# Designing a nanobody against a Flavobacteriales cation transporter

The target is a cation transporter from a Flavobacteriales bacterium, possibly just one domain of it.

Target sequence: MSTPGNDTASTVTYRFATTGITCAGCANRAGSILSGLRGVISARVDHVTNTAEIKVVRDMLTFDDLLAALRPAGYGLVREAA

Starting nanobody, numbered sequentially along the chain: QVQLQESGGGLVQAGGSLRLSCAVSGSDGRIFNMGWYRQAPGKQREFVASINENGIPNYRDSVKGRFTISRDNAKNTVYLQMNSLKPEDTAVYYCNALELDYEDGDTVYIYWGQGTQVTVSS

The two are predicted to dock like this:
């Protein structure tokens, strides 16, 4: 059984292209959904440029976690090479 | 120094309810996320629920509709209301808090409580 202790982690910022996000209201909703996920520090979605910028605790979420959160709303992300 | 104090665990019959509490003290940074993880004997610690500073919750699929996370900012306390409990919910539940370093902005401090046992009997 691991004993909990205080640890530190670094952050990482991912940038993705979006799909299905066509208005400011949709972008705000997508940002709220992403911001609610564990370990997300901030999420910004821009429907004009079709981009999402997500600052997150390193190694806490996977790309599939992000997709699954957005899928019920009909929104998507496209993985970009860093 | 941040400290997390959990309470509310215990033994309950299947179908019953429990409410966990986690009080936070000593923070002088931005706590942007709080939540609950659980660990059953012989298994890895798994995510249960989290809530961000704006009150937006997130849940593992298997607890959606049965568990509700909430936050009382005036008391610096997070709650997990667990309804319709099942034997598979049996685990030690750990409170978790993520604090962003005010000056650095790139360092996250990860805090864990000591855990509270939840046992659901059939």
């Amino acid at each position: 059984m691991s004993t909990p202790g205080n640890d530190t982690a670094s952050t990482v910022t991912y940038r993705f292209a979006t799909t299905g996000i066509t208005c400011a209201g949709c972008a705000n909703r997508a940002g709220s959904i992403l911001s609610g996920l564990r370990g997300v520090i901030s999420a910004r979605v821009d429907h004009v440029t079709n981009t999402a910028e997500i600052k997150v605790v390193r190694d806490m979420l996977t790309f599939d976690d992000l997709l699954a959160a957005l899928r019920p709303a009909g929104y998507g992300l496209v993985r970009e090479a860093a | 120094q941040v400290q997390l104090q959990e309470s509310g665990g215990g033994l309950v019959q299947a179908g019953g309810s429990l409410r966990l509490s986690c009080a936070v003290s000593g923070s002088d940074g931005r706590i942007f996320n709080m939540g609950w993880y659980r660990q059953a004997p012989g298994k890895q610690r798994e995510f249960v629920a989290s809530i961000n500073e704006n009150g937006i919750p997130n849940y593992r699929d298997s607890v959606k509709g049965r568990f509700t996370i909430s936050r009382d900012n005036a008391k610096n306390t997070v709650y997990l209301q667990m309804n319709s409990l099942k034997p598979e919910d049996t685990a030690v539940y750990y409170c978790n808090a993520l604090e962003l370093d005010y000056e650095d902005g790139d360092t996250v401090y990860i805090y864990w409580g000591q855990g509270t046992q939840v046992t659901v009997s059939s």

All structures and effects on binding described here are computed predictions, not measurements.

Step 1. The binder mutations p.Asn33His and p.Asp106Tyr are together predicted to diminish binding. In CDR1, Asn33 only grazes the target, whereas histidine rests against target Leu37 and Arg38 and hydrogen-bonds to the Leu37 backbone. In CDR3, Tyr106 keeps the backbone pairing with target Thr11 but loses aspartate's side-chain hydrogen bond to it and the salt bridge to target Lys55. These losses may outweigh the gain. The starting design remains the running best.

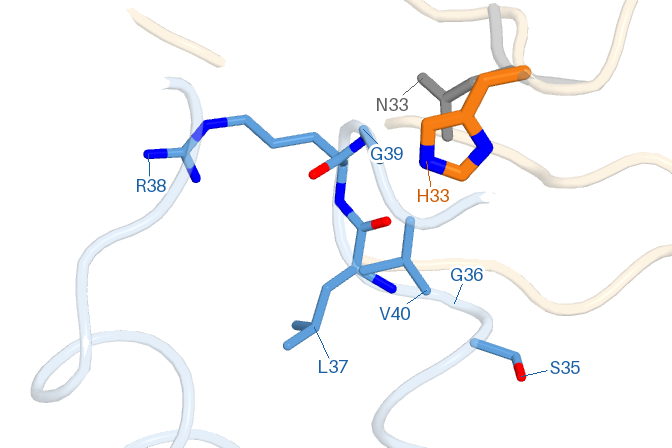
The p.Asn33His site near target Leu37, Arg38 and Gly39, with the old side chain in gray, the new one in orange and target residues in blue. In every panel, a dashed line is a polar contact in that particular model; a bond that most other predictions lack is treated as absent in the text.

Step 2. With p.Pro57Glu in CDR2 and p.Leu100Phe in CDR3, computed binding goes down. Pro57 hardly reaches target Gly36, and glutamate finds no lasting partner. Phe100 extends leucine's contact with target Ile41 to Thr11 and Lys55, but binder Leu98 loses target Met60. A larger side chain can touch more without improving the overall fit. Neither mutation is kept.

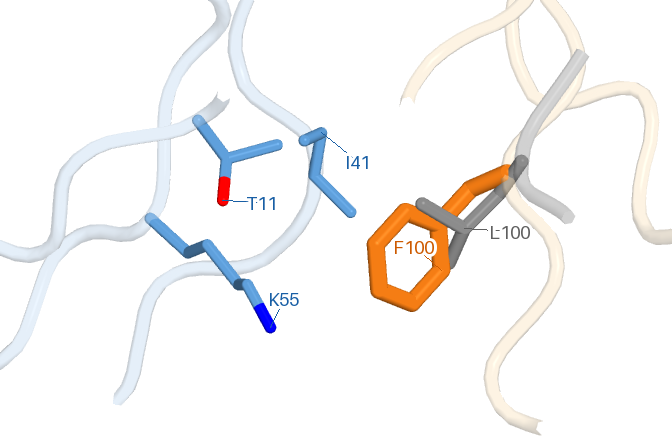
The p.Leu100Phe site with target Thr11, Ile41 and Lys55.

Step 3. Pairing p.Asp106Tyr with p.Tyr109Lys in CDR3 is expected to reduce affinity greatly. The salt bridge to target Lys55 disappears again. Lys109 still lies against target Thr8, as tyrosine does, but binder Phe32 loses target Gly39 and Val40. The drop exceeds that of step 1, suggesting either that Lys109 adds a cost or that His33 offers some compensation there. The pair is discarded.

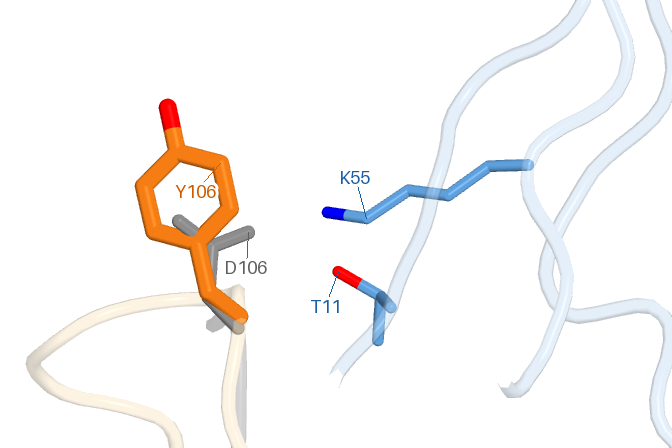
The p.Asp106Tyr site with target Thr11 and Lys55.

Step 4. The combination of p.Phe32Gly, p.Tyr109Phe and p.Tyr111Ile is predicted to be strongly deleterious, and no reliable complex emerges. In the running best, Phe32 of CDR1 covers target Gly39, Val40, Ile41 and Val57, while Tyr109 and Tyr111 touch target Thr8 and Asn6. Glycine leaves nothing to cover that nonpolar patch, a plausible cause, though three simultaneous changes cannot establish it.

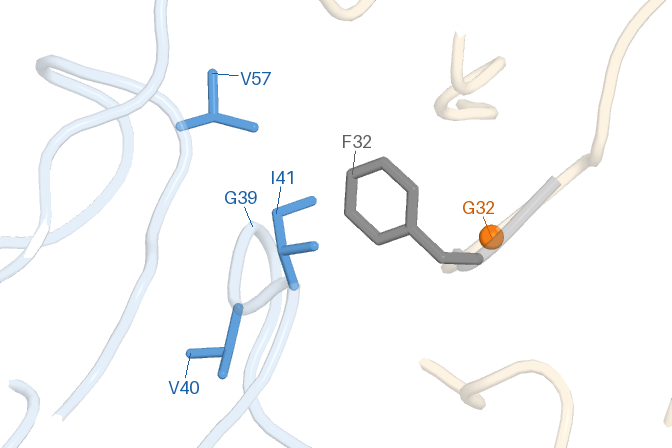
The p.Phe32Gly site with target Gly39, Val40, Ile41 and Val57.

Step 5. Computed binding falls steeply with p.Leu100Gly and p.Val108Leu, both in CDR3. The variant cannot be placed with confidence, so only the old contacts guide us. Leu100 touches target Ile41, and Val108 touches target Val57 while pairing its backbone with target Ala9. Glycine removes a hydrophobic side chain, and leucine lacks the beta branching that suits a strand. Either could matter.

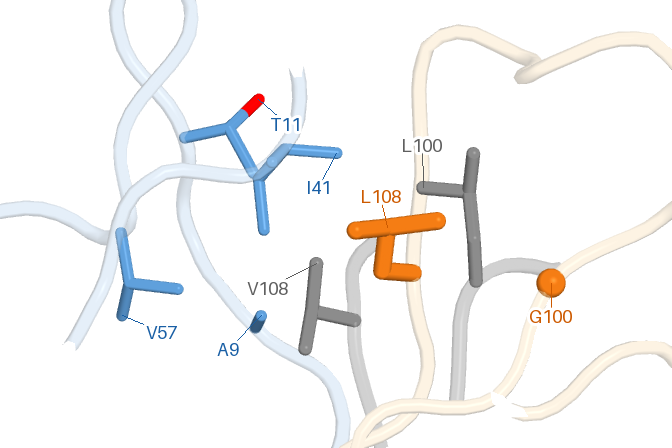
The p.Val108Leu and p.Leu100Gly sites with target Ala9, Thr11, Ile41 and Val57.

Step 6. Introducing p.Phe32Gln and p.Val108His is predicted to diminish binding severely, again leaving the binding mode unresolved. Both original side chains meet target Val57. Polar replacements would need hydrogen-bond partners that this greasy surface probably cannot supply. The running best is unchanged.

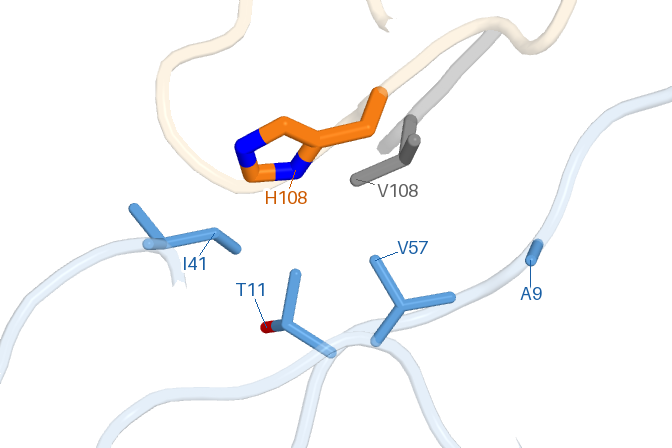
The p.Val108His variant laid onto the earlier design's pose, with target Ala9, Thr11, Ile41 and Val57.

Step 7. The CDR3 mutations p.Leu98Val, p.Gly105Asn and p.Tyr109Glu are expected to reduce affinity sharply. Originally, Leu98 touches target Met60, the Gly105 backbone hydrogen-bonds to target Lys55, and Tyr109 lies on target Thr8. The set shortens a hydrophobic side chain, restricts a flexible position and exchanges a ring for a charge. Without a dependable structure, these costs cannot be separated.

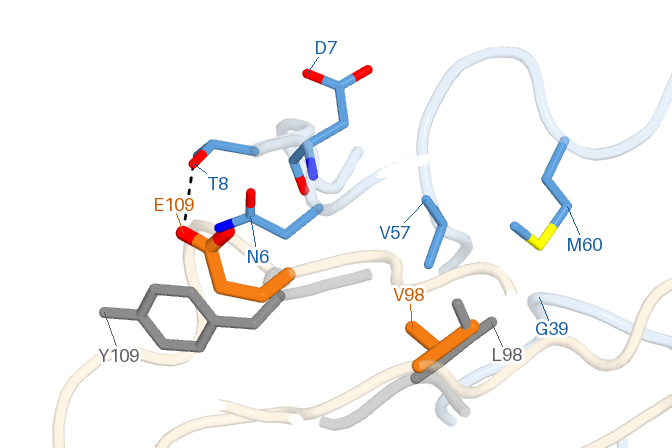
The p.Tyr109Glu and p.Leu98Val sites with target Asn6, Asp7, Thr8, Val57 and Met60.

Step 8. For p.Phe32Ile, p.Glu99Met and p.Ile110Asp, the predicted effect is highly deleterious, with no trustworthy arrangement of the two chains. Glu99 has no steady target contact to lose. Ile110, however, pairs its backbone with target Asp7 and leans against it, so an aspartate here could be repelled. Isoleucine at binder position 32 stays hydrophobic but may cover the patch less well than a flat ring.

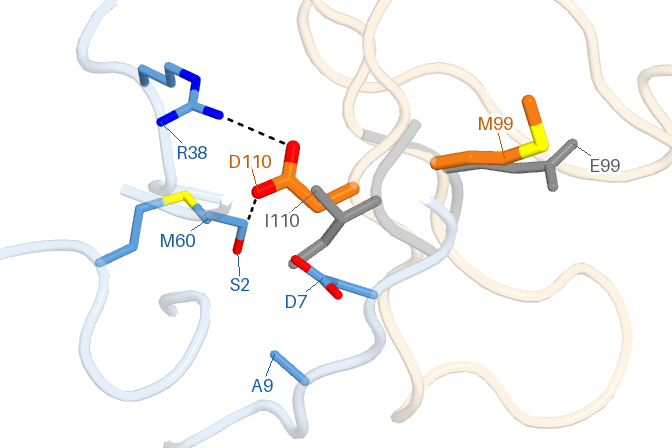
The p.Ile110Asp and p.Glu99Met sites with target Ser2, Asp7, Ala9, Arg38 and Met60.

Step 9. When p.Phe32Tyr accompanies p.Ile110Asn, computed binding goes far down, and the complex is again uncertain. Tyrosine adds only a hydroxyl, but that group may be hard to accommodate near target Ile41 and Val57. Asparagine brings no charge toward target Asp7, yet it favors a strand less than isoleucine does. Neither is carried forward.

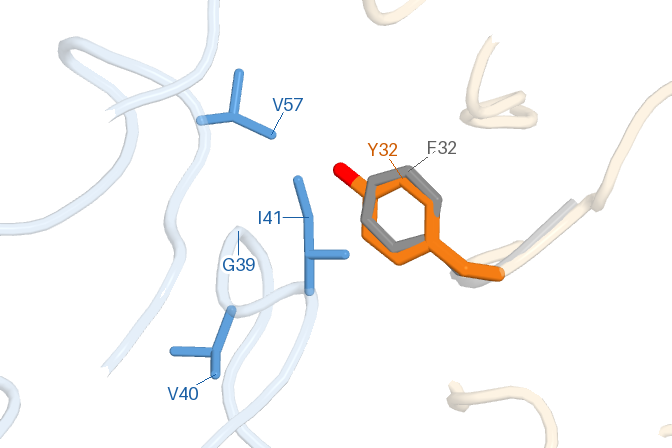
The p.Phe32Tyr site with target Gly39, Val40, Ile41 and Val57.

Step 10. Together, p.Gly105Pro, p.Val108Ile and p.Tyr109Asn are predicted to diminish binding. Pro105 preserves the backbone hydrogen bond to target Lys55. Ile108 keeps valine's contacts and adds packing against target Ala9, Thr11 and Ile41. Asn109, though, only brushes target Thr8, and binder Phe32 loses target Gly39 and Val40. These losses may cancel any benefit of the larger side chain, and the set is dropped.

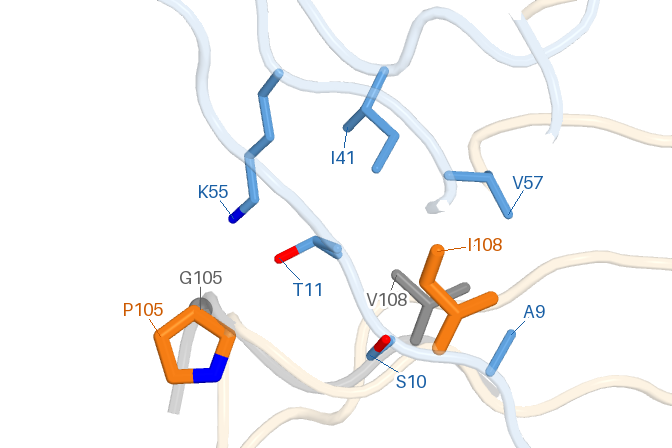
The p.Val108Ile and p.Gly105Pro sites with target Ala9, Thr11, Ile41, Lys55 and Val57.

Step 11. Affinity is expected to fall with p.Asp106Ile and p.Tyr109Phe. Phe109 retains the contact with target Thr8. Ile106 still bonds to target Thr11 through its backbone but cannot form a salt bridge with target Lys55. Every variant so far that removes Asp106 fares worse, which suggests that its carboxylate is useful, although it is never replaced alone.

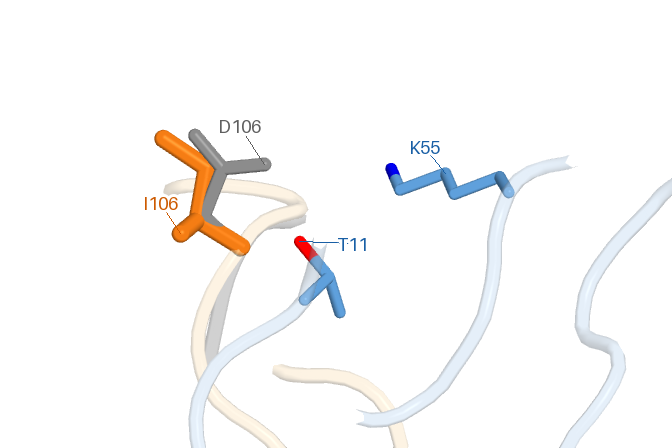
The p.Asp106Ile site with target Thr11 and Lys55.

Step 12. Combining p.Phe32Tyr with p.Val108Ile is predicted to be very deleterious and yields no convincing complex. Both mutations enlarge side chains that meet target Val57. Since Ile108 is compatible with a defined interface in step 10, suspicion falls on Tyr32, or on crowding between the two.

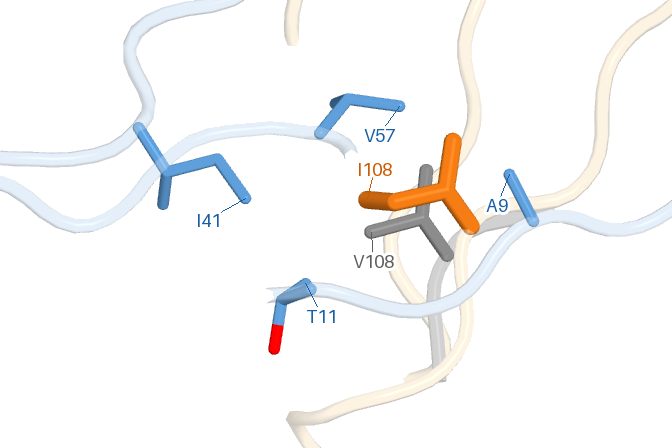
The p.Val108Ile site with target Ala9, Thr11, Ile41 and Val57.

Step 13. With p.Asn52Asp in CDR2 and p.Thr107Pro in CDR3, computed binding declines. Asn52 hydrogen-bonds to the backbone of target Ser35. Aspartate loses this bond, probably because it cannot donate a hydrogen to a carbonyl. Pro107 sits closer against target Thr8 than threonine does, but the bonds from binder Arg30 to target Ile41 and from binder Gly105 to target Lys55 vanish. The starting design is still the running best.

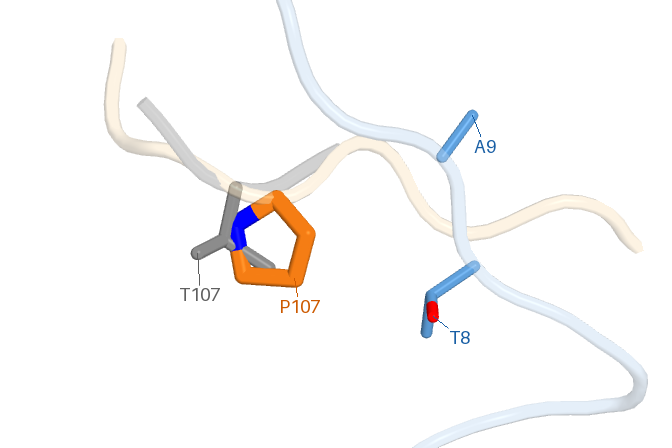
The p.Thr107Pro site with target Thr8 and Ala9.

Step 14. The mutations p.Ser50Thr and p.Asn58Ile in CDR2, with p.Tyr111Leu in CDR3, are predicted to boost binding. The three positions keep their respective target partners, Arg38, Leu37 and Asn6, and isoleucine plausibly suits Leu37 better than a polar amide does. Binder Asn33 replaces Phe47 in packing against target Arg38, while framework Arg45 and Tyr94 reach target Pro4 and Thr3. The credit cannot be divided, and all three mutations enter the new running best.

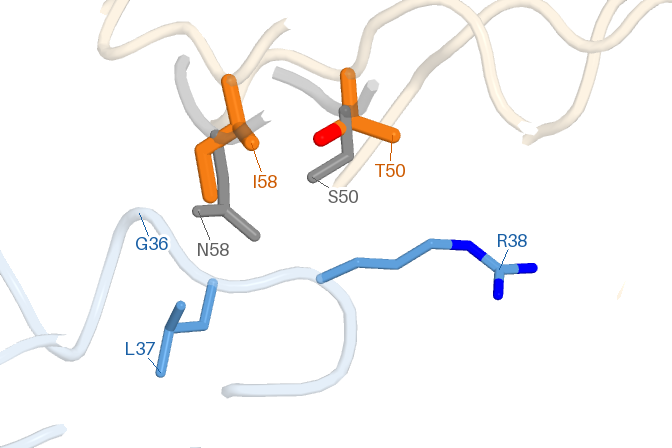
The p.Asn58Ile and p.Ser50Thr sites with target Gly36, Leu37 and Arg38.

Step 15. Adding p.Phe32Tyr and p.Ile56Leu to this design is expected to reduce affinity drastically, and the binder has no assured placement. Ile56 of CDR2 rests on Ser32 and Gly36 of a target helix, where leucine's different shape might fit less well. Still, Tyr32 gives the same result with every partner mutation, making its hydroxyl the likelier problem. Both mutations are rejected.

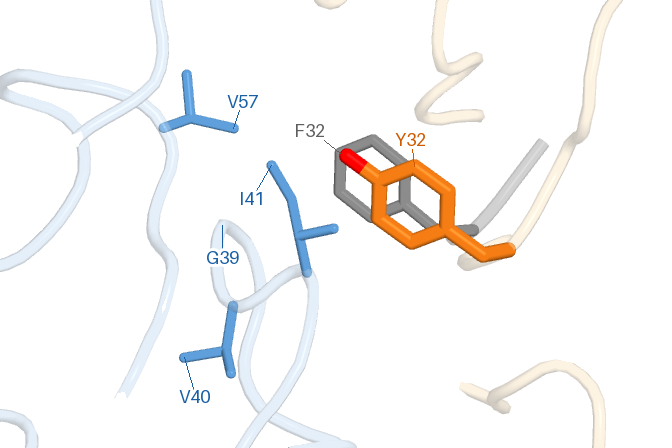
The p.Phe32Tyr site with target Gly39, Val40, Ile41 and Val57.

Step 16. Computed binding plunges with p.Asn96Ser, p.Thr107Ala and p.Val108Met in CDR3, and no credible structure results. In the running best, Asn96 hydrogen-bonds to target Arg38, which serine may be too short to reach. Thr107 has little contact to lose. Methionine replaces the compact valine beside target Ala9 and Val57 with a long, flexible chain that may fit poorly. The running best stands.

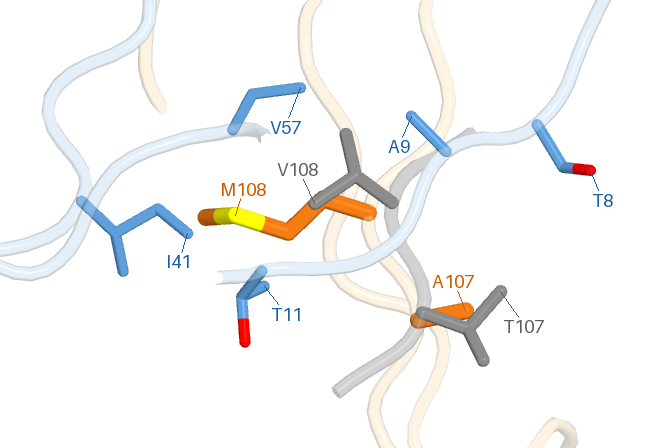
The p.Val108Met and p.Thr107Ala variant laid onto the earlier design's pose, with target Thr8, Ala9, Thr11, Ile41 and Val57.

Step 17. The pair p.Thr50Asp and p.Thr107Val is expected to enhance affinity. Asp50 keeps threonine's packing against target Arg38 and adds a salt bridge to it. Binder Asn33 gains a hydrogen bond to the target Gly39 backbone, although Phe32 loses target Val40. Val107, like threonine, only skims the target, so the new charge pair is the likelier explanation, though it is not tested alone. This variant becomes the running best.

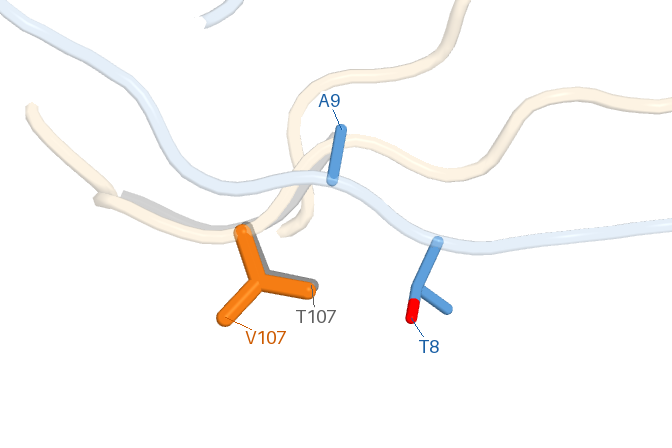
The p.Thr107Val site with target Thr8 and Ala9.

Step 18. Applying p.Asp50Glu, p.Gly105Glu and p.Leu111His is predicted to diminish binding greatly. Glu50 keeps the salt bridge to target Arg38, and Glu105 adds one to target Lys55. However, His111 largely loses leucine's contact with target Asn6, and binder Asn33, Asn96 and Leu98 all lose Arg38. The longer glutamate may displace that arginine from its other partners, so having more salt bridges need not help. None of these mutations is kept.

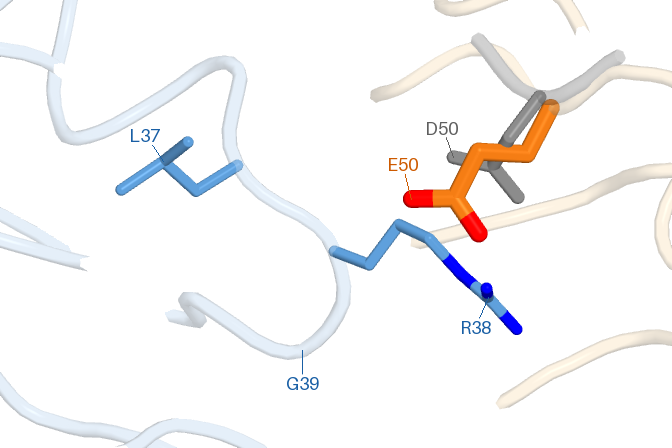
The p.Asp50Glu site with target Leu37, Arg38 and Gly39.

The best design overall comes from step 17. Relative to the start, it carries p.Ser50Asp, p.Asn58Ile, p.Thr107Val and p.Tyr111Leu. Its modelled interface is confident, and it is predicted to bind far better.

Final nanobody: QVQLQESGGGLVQAGGSLRLSCAVSGSDGRIFNMGWYRQAPGKQREFVADINENGIPIYRDSVKGRFTISRDNAKNTVYLQMNSLKPEDTAVYYCNALELDYEDGDVVYILWGQGTQVTVSS

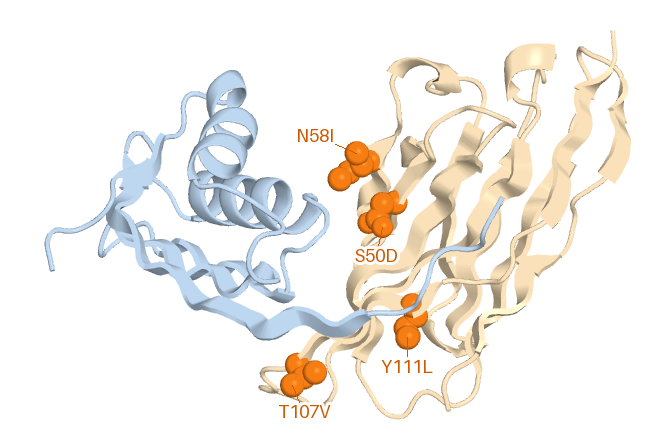
The whole final complex, with the target in pale blue, the binder in pale orange and side chains that differ from the start as orange spheres.

What does this target want from a binder? Because the mutations come in groups, preferences at single positions are inferences. The predictions favor a short acidic side chain at binder position 50, facing target Arg38, with binder Asn33, Tyr37, Asn96 and Leu98 also surrounding that arginine. They favor phenylalanine at binder position 32 against target Gly39, Ile41 and Val57, with Leu100 on the same patch. In CDR2, they favor isoleucines at 56 and 58 along target Ser32, Gly36 and Leu37, and a hydrogen-bond donor at 52 for the target Ser35 backbone.

In CDR3, the predictions favor an extended strand in which binder Asp106, Val108 and Ile110 pair with target Thr11, Ala9 and Asp7. Asp106 also supplies a side-chain hydrogen bond to Thr11, although its initial salt bridge to target Lys55 is not seen in the final model. Glycine at binder position 105, tyrosine at 109 and leucine at 111 complete this segment.

The predictions argue against replacing binder Phe32, even with tyrosine, and against enlarging Val108, removing the acid at 106 or putting polar residues at 109 and 110. They also caution against lengthening the acid at 50, which may cost target Arg38 its other partners.